The target was a YdhG-like domain-containing protein from Acidithiobacillus.

Target sequence: METAIMKSYPANFGQLAYNHDNKKRFLDESAKLLRAVAKAFPWMTGKVSKNPAGIAVGGAVYLHLEHPDKSRGILVTITHSACGGRSDGVLCYAQHRLPDIRGKLTRIPVSVPNRYLDISPEAITHAVQRMLTETVL

Starting nanobody, numbered sequentially along the chain: QVQLQESGGGLVQPGGSLRLSCAASGSIEPFDIMGWYRQPPGKQREWVATILLYGSTMYADSVKGRFAISRDNAKNTVYLQMNDLKPEDTAVYYCNAIDVDDDSWGQGTQVTVSS

Computed backbone of the complex, before any changes:
Amino acid sequence: METAIMKSYPANFGQLAYNHDNKKRFLDESAKLLRAVAKAFPWMTGKVSKNPAGIAVGGAVYLHLEHPDKSRGILVTITHSACGGRSDGVLCYAQHRLPDIRGKLTRIPVSVPNRYLDISPEAITHAVQRMLTETVL
Amino acid sequence: QVQLQESGGGLVQPGGSLRLSCAASGSIEPFDIMGWYRQPPGKQREWVATILLYGSTMYADSVKGRFAISRDNAKNTVYLQMNDLKPEDTAVYYCNAIDVDDDSWGQGTQVTVSS
Repeated sequence: METAIMKSYPANFGQLAYNHDNKKRFLDESAKLLRAVAKAFPWMTGKVSKNPAGIAVGGAVYLHLEHPDKSRGILVTITHSACGGRSDGVLCYAQHRLPDIRGKLTRIPVSVPNRYLDISPEAITHAVQRMLTETVL
Repeated sequence: QVQLQESGGGLVQPGGSLRLSCAASGSIEPFDIMGWYRQPPGKQREWVATILLYGSTMYADSVKGRFAISRDNAKNTVYLQMNDLKPEDTAVYYCNAIDVDDDSWGQGTQVTVSS
């Protein structure tokens, strides 16, 4: 019988004390999760970046998915808004990105409602898949 | 640790069908993302199809309407039903399983479509 592998994104980040070690762990684990999501879209360019923010402000991790022809992109954000409080928790959401009038994908997402998501590779990948089938004007 | 085992490959005439299977071991829980890739002779590995934990699917344009991916979470197994096979479908087919901690690959199974 083969040894089973326990797998989880730590669900308790929003409950952990705000300090440098917990922020680093949040950024690292969130980046690992978003890298797994990126692998589900091998026809796209996926880049993961971290924004550790200042000491008094929570961090964020981004997945930038771009079509190779730059016709569109999707930005996925995992953020820990831990400034002084337990109430801010961890949020995940996705946004469309479209090229500007010069054909360049900008960092600034298209003005559509955020898609707030459960923090798992399956939930995030599913949401991205659905967004890719949408018509965005 | 996690091991993926493909089966079901073989030699088939154009227009024929094959069903590939990939059983995962070494994990209690089903993988979030499972998929099939293929490596044609002399080319790089290319994506074929993906299935998510709860059944959502995605396909490469070259196989849409001919291939169907499915999974059985109780058996921790993913399948690829390949219909209307063409010579360009000749490749080694690889199973892939992804979650937060793992990006696991099988050893591959040869599919040959020969007139």

All structures and binding effects described here, however plausible, were computed rather than measured.

The first step was I28→D, in the binder's CDR1, where isoleucine only grazed the target's A4. Predicted affinity was essentially unchanged, and the starting design remained the baseline, the best design so far. The aspartate found no lasting partner, although the binder's S56 gained a hydrogen bond to the target's Q129. Position 28 was probably too peripheral to matter much.

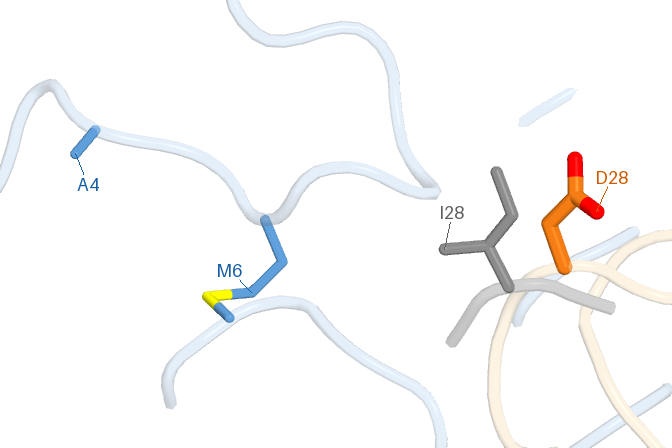
I28→D near the target's A4 and M6, with the old side chain in gray, the new one in orange and target residues in blue. In every panel, a dashed line is a polar contact in that particular model; a bond that most other predictions lack is treated as absent in the text.

In CDR3, V100→I lengthened a side chain that rested against the target's K32, L33 and P121. The mutation was predicted to improve binding and entered the baseline. Isoleucine kept K32 and L33 and, in place of P121, reached K7, S8 and Y9. Its extra carbon probably helped bridge the target's helix and N-terminal loop while preserving the nonpolar, β-branched character of valine.

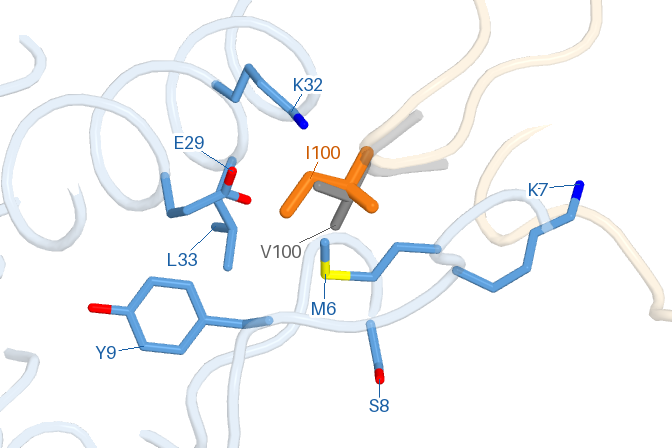
V100→I among the target's M6, K7, S8, Y9, E29, K32 and L33.

Y54→S removed a CDR2 aromatic ring that lay against the target's E122. Predicted affinity was lower, and tyrosine was retained. The serine did hydrogen-bond to E122, through both its backbone and its side chain. Exposed hydrogen bonds must compete with water, however, and these apparently did not repay the loss of the ring's broad contact surface.

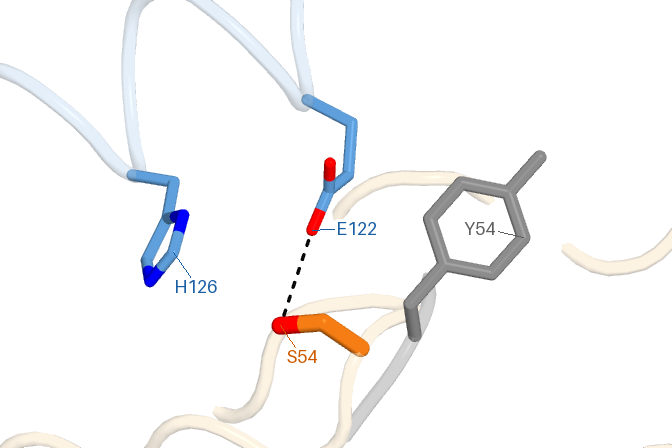
Y54→S with the target's E122 and H126.

Also in CDR2, S56→D placed a charge where serine hydrogen-bonded to the target's H126 and Q129. This was predicted to impair binding severely, and it was rejected. No reliable bound arrangement emerged, so the cause could not be read from contacts. A small neutral hydroxyl can both donate and accept hydrogen bonds, and may have suited this site better than a carboxylate, which only accepts and is costly to strip of water.

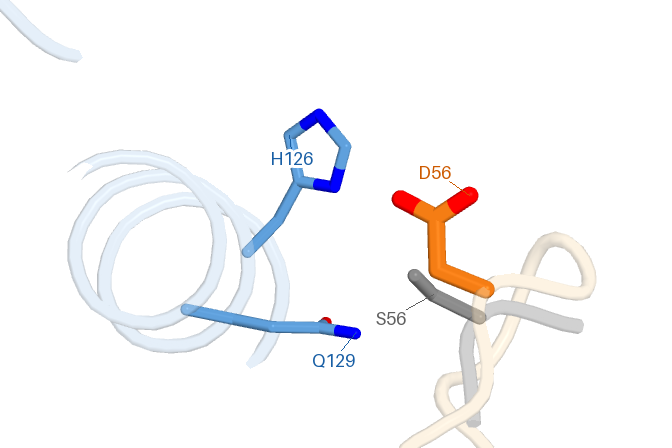
S56→D beside the target's H126 and Q129.

The next step, I33→R/S56→K, introduced two long, positive side chains. The binder's I33, in CDR1, had contacted the target's A40, while S56 had bonded to H126 and Q129. Predicted affinity was far lower, and neither mutation was kept. The variant could not be placed on the target with confidence. Arginine might have crowded a small nonpolar contact, or lysine disrupted the serine's bonds, but the pairing left the blame unassigned.

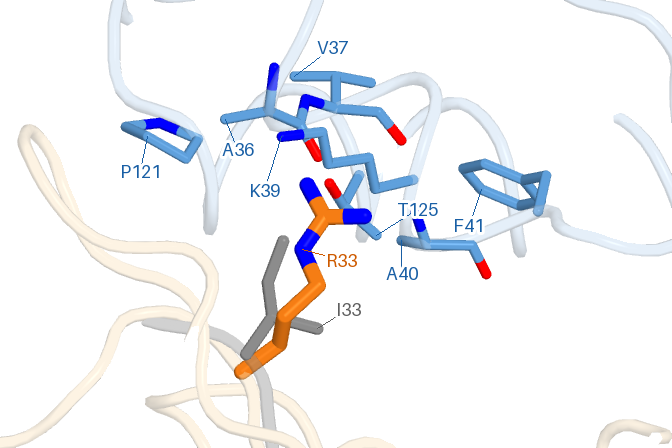
I33→R, laid onto the earlier design's pose, with the target's A36, V37, K39, A40, F41, P121 and T125.

E29→F/P30→T altered adjacent CDR1 residues, a glutamate that leaned on the target's K7 and a proline with no persistent contact. Together they raised predicted affinity, and both joined the baseline. F29 lay along the target's I5, M6 and K7, while T30 touched A4 and M6 and formed a backbone-to-backbone hydrogen bond with I5. In CDR2, L53 also gained the target's M6, and Y54 its M1. Wider coverage of the target's N-terminal segment was the likely benefit, though this step did not separate the two contributions.

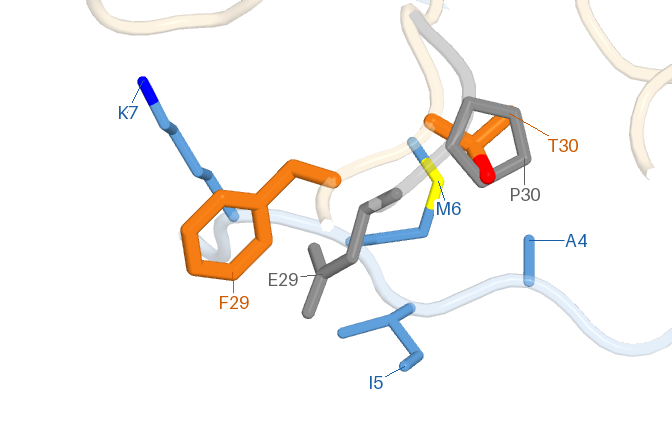
E29→F/P30→T alongside the target's A4, I5, M6 and K7.

I33→V trimmed one carbon from the binder residue that met the target's A40. Conservative as it was, the mutation was predicted to impair binding greatly, and isoleucine stayed. With no dependable pose to inspect, the explanation remained tentative. Isoleucine may have filled a close-fitting space, or supported the shape of its own loop, in a way that valine could not.

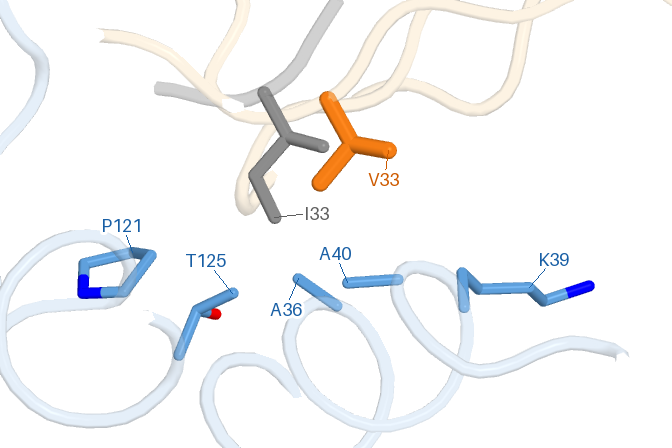
I33→V with the target's A36, K39, A40, P121 and T125.

D102→I replaced a CDR3 aspartate that formed a salt bridge with the target's K7. Predicted affinity was higher, making this variant the new baseline. The isoleucine itself only brushed K7. Nearby, the binder's I100 regained the target's P121 and D101 settled against K32, whereas T30 lost its contacts with A4, I5 and M6. The gain may therefore have come from a better-seated CDR3. The binder's D32 and D99 both paired with K7 in this design, so a third acid was perhaps dispensable.

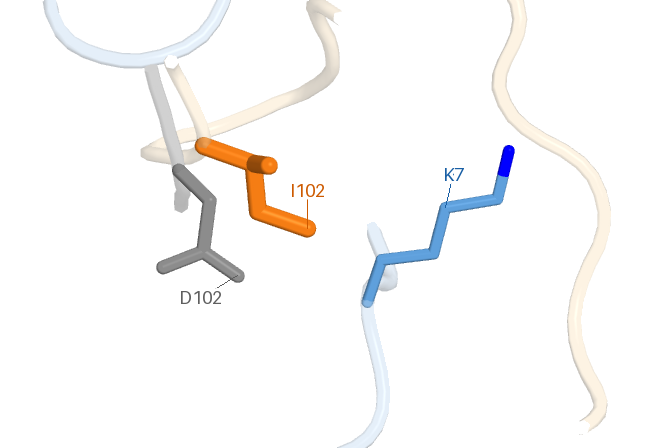
D102→I near the target's K7.

D32→K/I100→F changed two well-connected binder residues. D32, in CDR1, formed a salt bridge with the target's K7, lay against P121 and E122, and hydrogen-bonded to the E122 backbone. I100 nestled among Y9, K32, L33 and P121. The pair was predicted to impair binding heavily and was discarded. No credible complex was obtained. Repulsion between the new lysine and K7, or crowding by the phenyl ring, could each have been responsible.

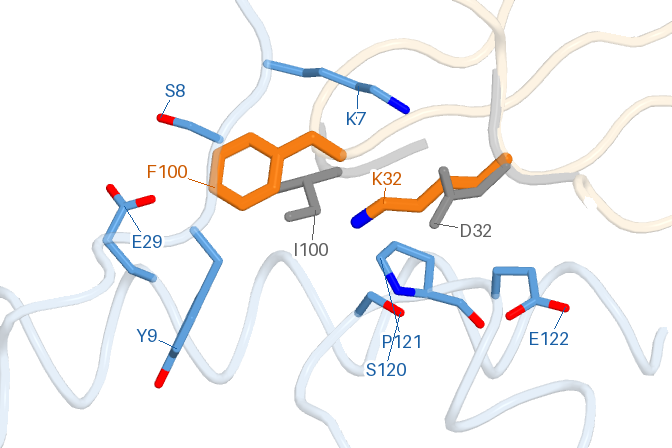
D32→K/I100→F, laid onto the earlier design's pose, with the target's K7, S8, Y9, E29, S120, P121 and E122.

In CDR3, D99→N preserved the shape but removed the charge of an aspartate salt-bridged to the target's K7. Predicted affinity was lower, so the baseline stood. Asparagine made only glancing contact with K7 and A36, and the binder's D101 no longer packed against the target's K32. T30 recovered its contacts with the target's A4, I5 and M6, without offsetting the loss. Because the two side chains are so alike in size, the missing charge was the likeliest cause.

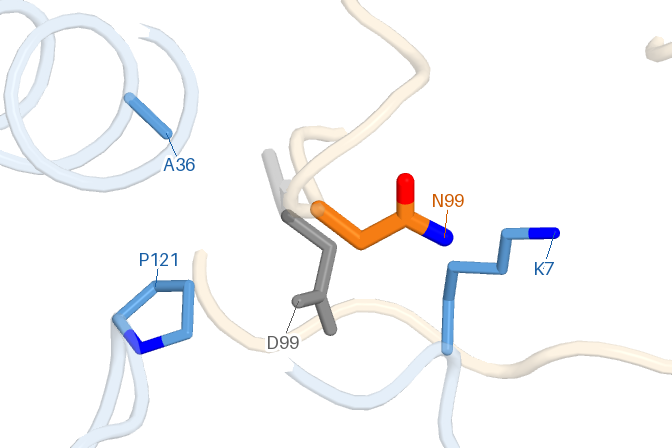
D99→N with the target's K7, A36 and P121.

D99→K reversed the charge of the same partner of K7. Here predicted affinity fell much further, and aspartate was again retained. The lysine lay against the target's K7, as did the binder's I102, while D32 lost its hydrogen bond to the target's E122 backbone. Contact alone was not enough: an attractive pair had become two neighboring positive charges, which probably also unsettled the surrounding interactions.

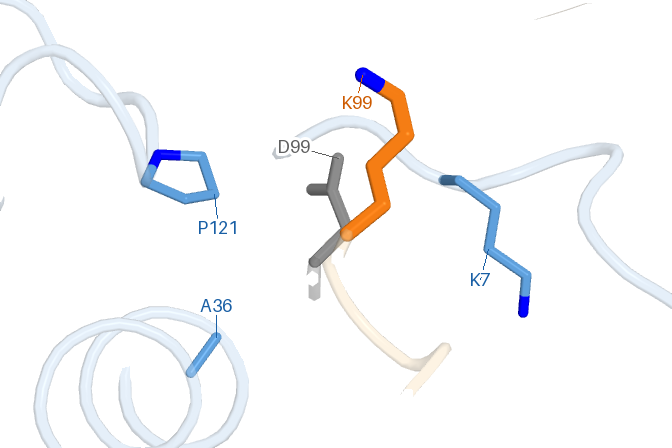
D99→K with the target's K7, A36 and P121.

S27→T added a methyl group to a CDR1 residue that had no regular contact with the target. The mutation was predicted to leave binding about the same and was not adopted. Threonine likewise stayed clear of the target, as might be expected of a modest change outside the interface.

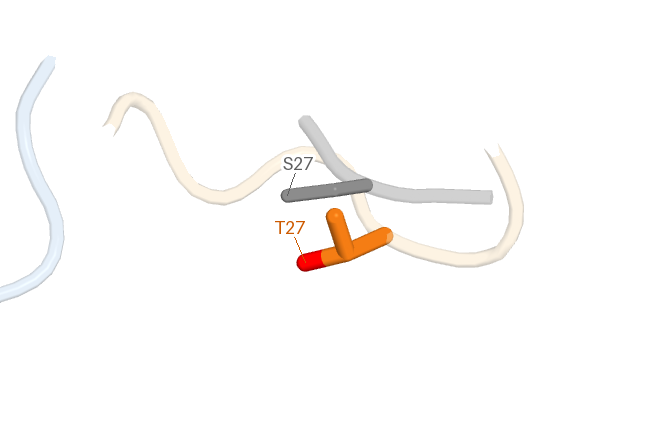
S27→T, with no target residue close enough to be drawn.

F31→Y/D103→G combined a mutation in CDR1, where F31 made no sustained target contact, with one in CDR3, where D103 rested on the target's K39 and formed a salt bridge with it. Predicted affinity was much lower, and both were dropped. The bound geometry was left uncertain. Glycine necessarily gave up the salt bridge and may have loosened the loop, but tyrosine could also have disturbed the binder's internal packing.

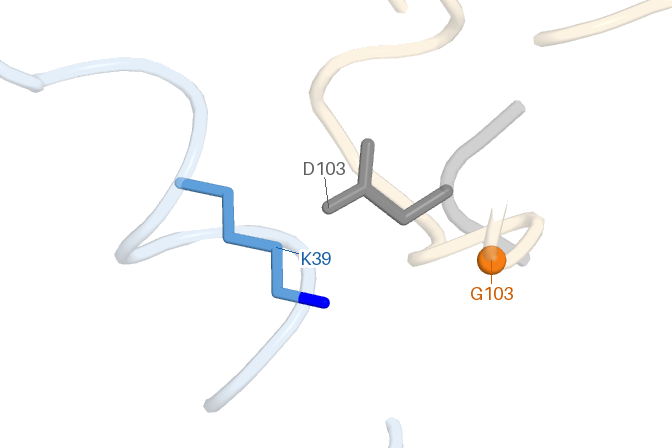
D103→G, laid onto the earlier design's pose, beside the target's K39.

S56→R/D103→N replaced the serine then bonded to the target's H126 and neutralized the aspartate paired with its K39. A large loss of affinity was predicted, leaving the baseline as it was. Again there was no trustworthy pose. Every variant that put a charge at 56 or removed the charge at 103 had fared badly, although only position 56 had been tested alone.

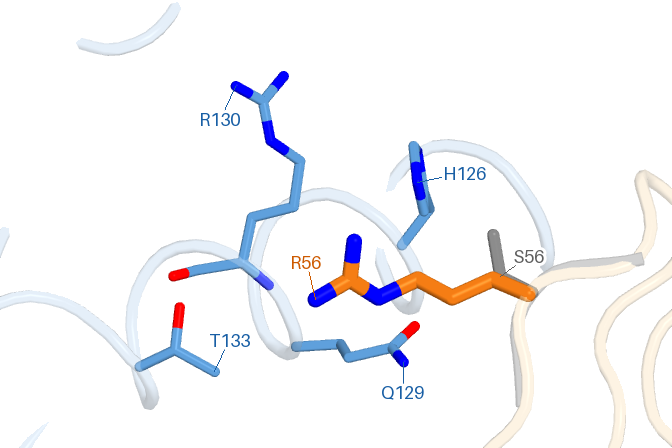
S56→R, laid onto the earlier design's pose, with the target's H126, Q129, R130 and T133.

D99→L put a nonpolar side chain in place of the aspartate that paired with the target's K7. It was predicted to impair binding sharply and was not carried forward. The model gave no convincing placement for this variant. Taken with asparagine and lysine, leucine suggested that position 99 needed a negative charge, with a neutral polar group the least damaging of the substitutes tried.

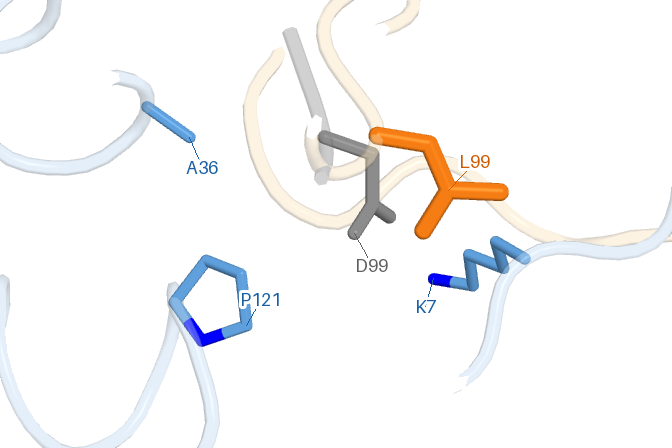
D99→L, laid onto the earlier design's pose, with the target's K7, A36 and P121.

T30→P restored the original CDR1 residue at a position whose backbone now hydrogen-bonded to the target's K7. Predicted affinity hardly moved, and the baseline kept threonine. Proline made the same bond, presumably through its carbonyl oxygen, so the side chain seemed to matter little. This pointed to F29 as the more useful half of E29→F/P30→T, at least once I102 was present.

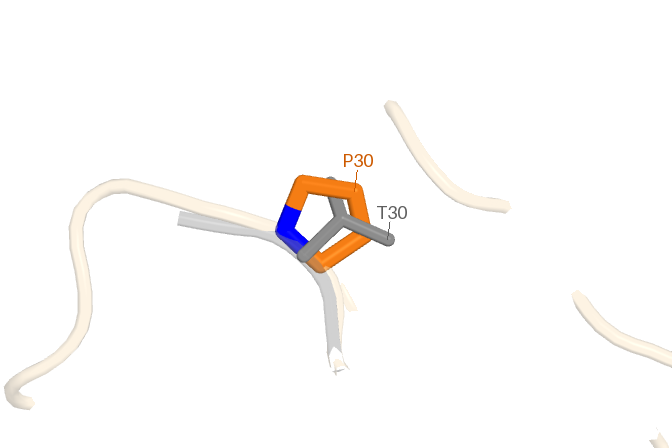
T30→P, with no target residue near enough to be shown.

D32→I made a nonpolar residue of the binder aspartate that linked the target's K7 with P121 and E122. Predicted affinity was far lower, and the mutation was rejected. Isoleucine retained only the P121 contact, losing both the salt bridge and the hydrogen bond to the E122 backbone, and the binder's L52 also lost touch with the target's H126. The carboxylate had probably tied two parts of the target surface together, a role that a hydrocarbon could not fill.

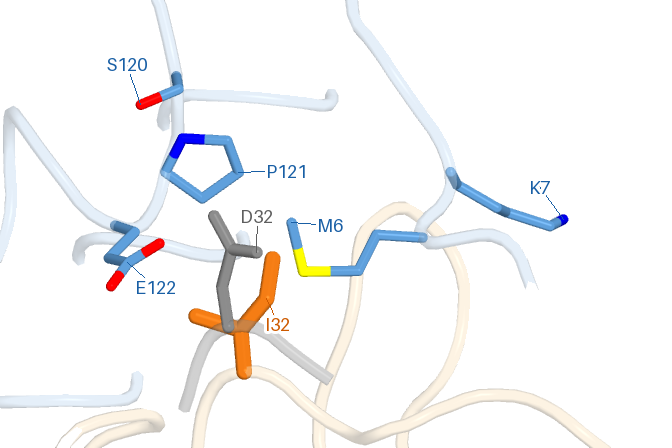
D32→I with the target's M6, K7, S120, P121 and E122.

The best design overall carried E29→F/P30→T/V100→I/D102→I. Its predicted affinity was far higher than that of the starting nanobody, and its interface was modelled with confidence.

Final sequence: QVQLQESGGGLVQPGGSLRLSCAASGSIFTFDIMGWYRQPPGKQREWVATILLYGSTMYADSVKGRFAISRDNAKNTVYLQMNDLKPEDTAVYYCNAIDIDIDSWGQGTQVTVSS

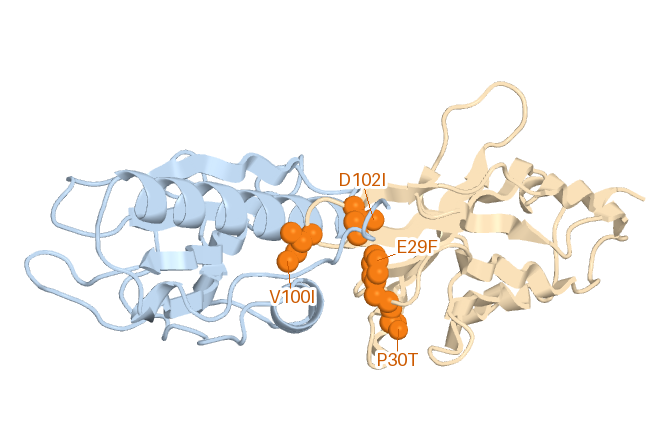
The final complex, with the target in pale blue, the binder in pale orange and the side chains that differ from the start as orange spheres.

The predictions favored a binder that met the target's lysines with well-placed acids. Aspartates at 32 and 99, both paired with K7, had the clearest support. D103 faced the target's K39 but was changed only alongside other residues, and D101, facing K32, was never varied. Not every salt bridge was worth keeping, since isoleucine was preferred to aspartate at 102.

Around these charges, the predictions favored closely fitted nonpolar side chains: isoleucine at 33 against the target's A40, isoleucine at 100 against Y9, K32, L33 and P121, tyrosine at 54 over E122, and probably phenylalanine at 29 against K7. Position 56 did best as a small neutral serine bonded to the target's H126. Other contacts persisted untested, including the framework's Y37 and W47 on the target's P42, T57 and M58 on Q129, and I98 on A36 and K39.

The changes to avoid, by the same predictions, were removing the acid at 32 or 99, placing a charge at 56, and shrinking the side chain at 33 or 54. Positions 27, 28 and 30 tolerated the substitutions tried but offered no clear gain on their own.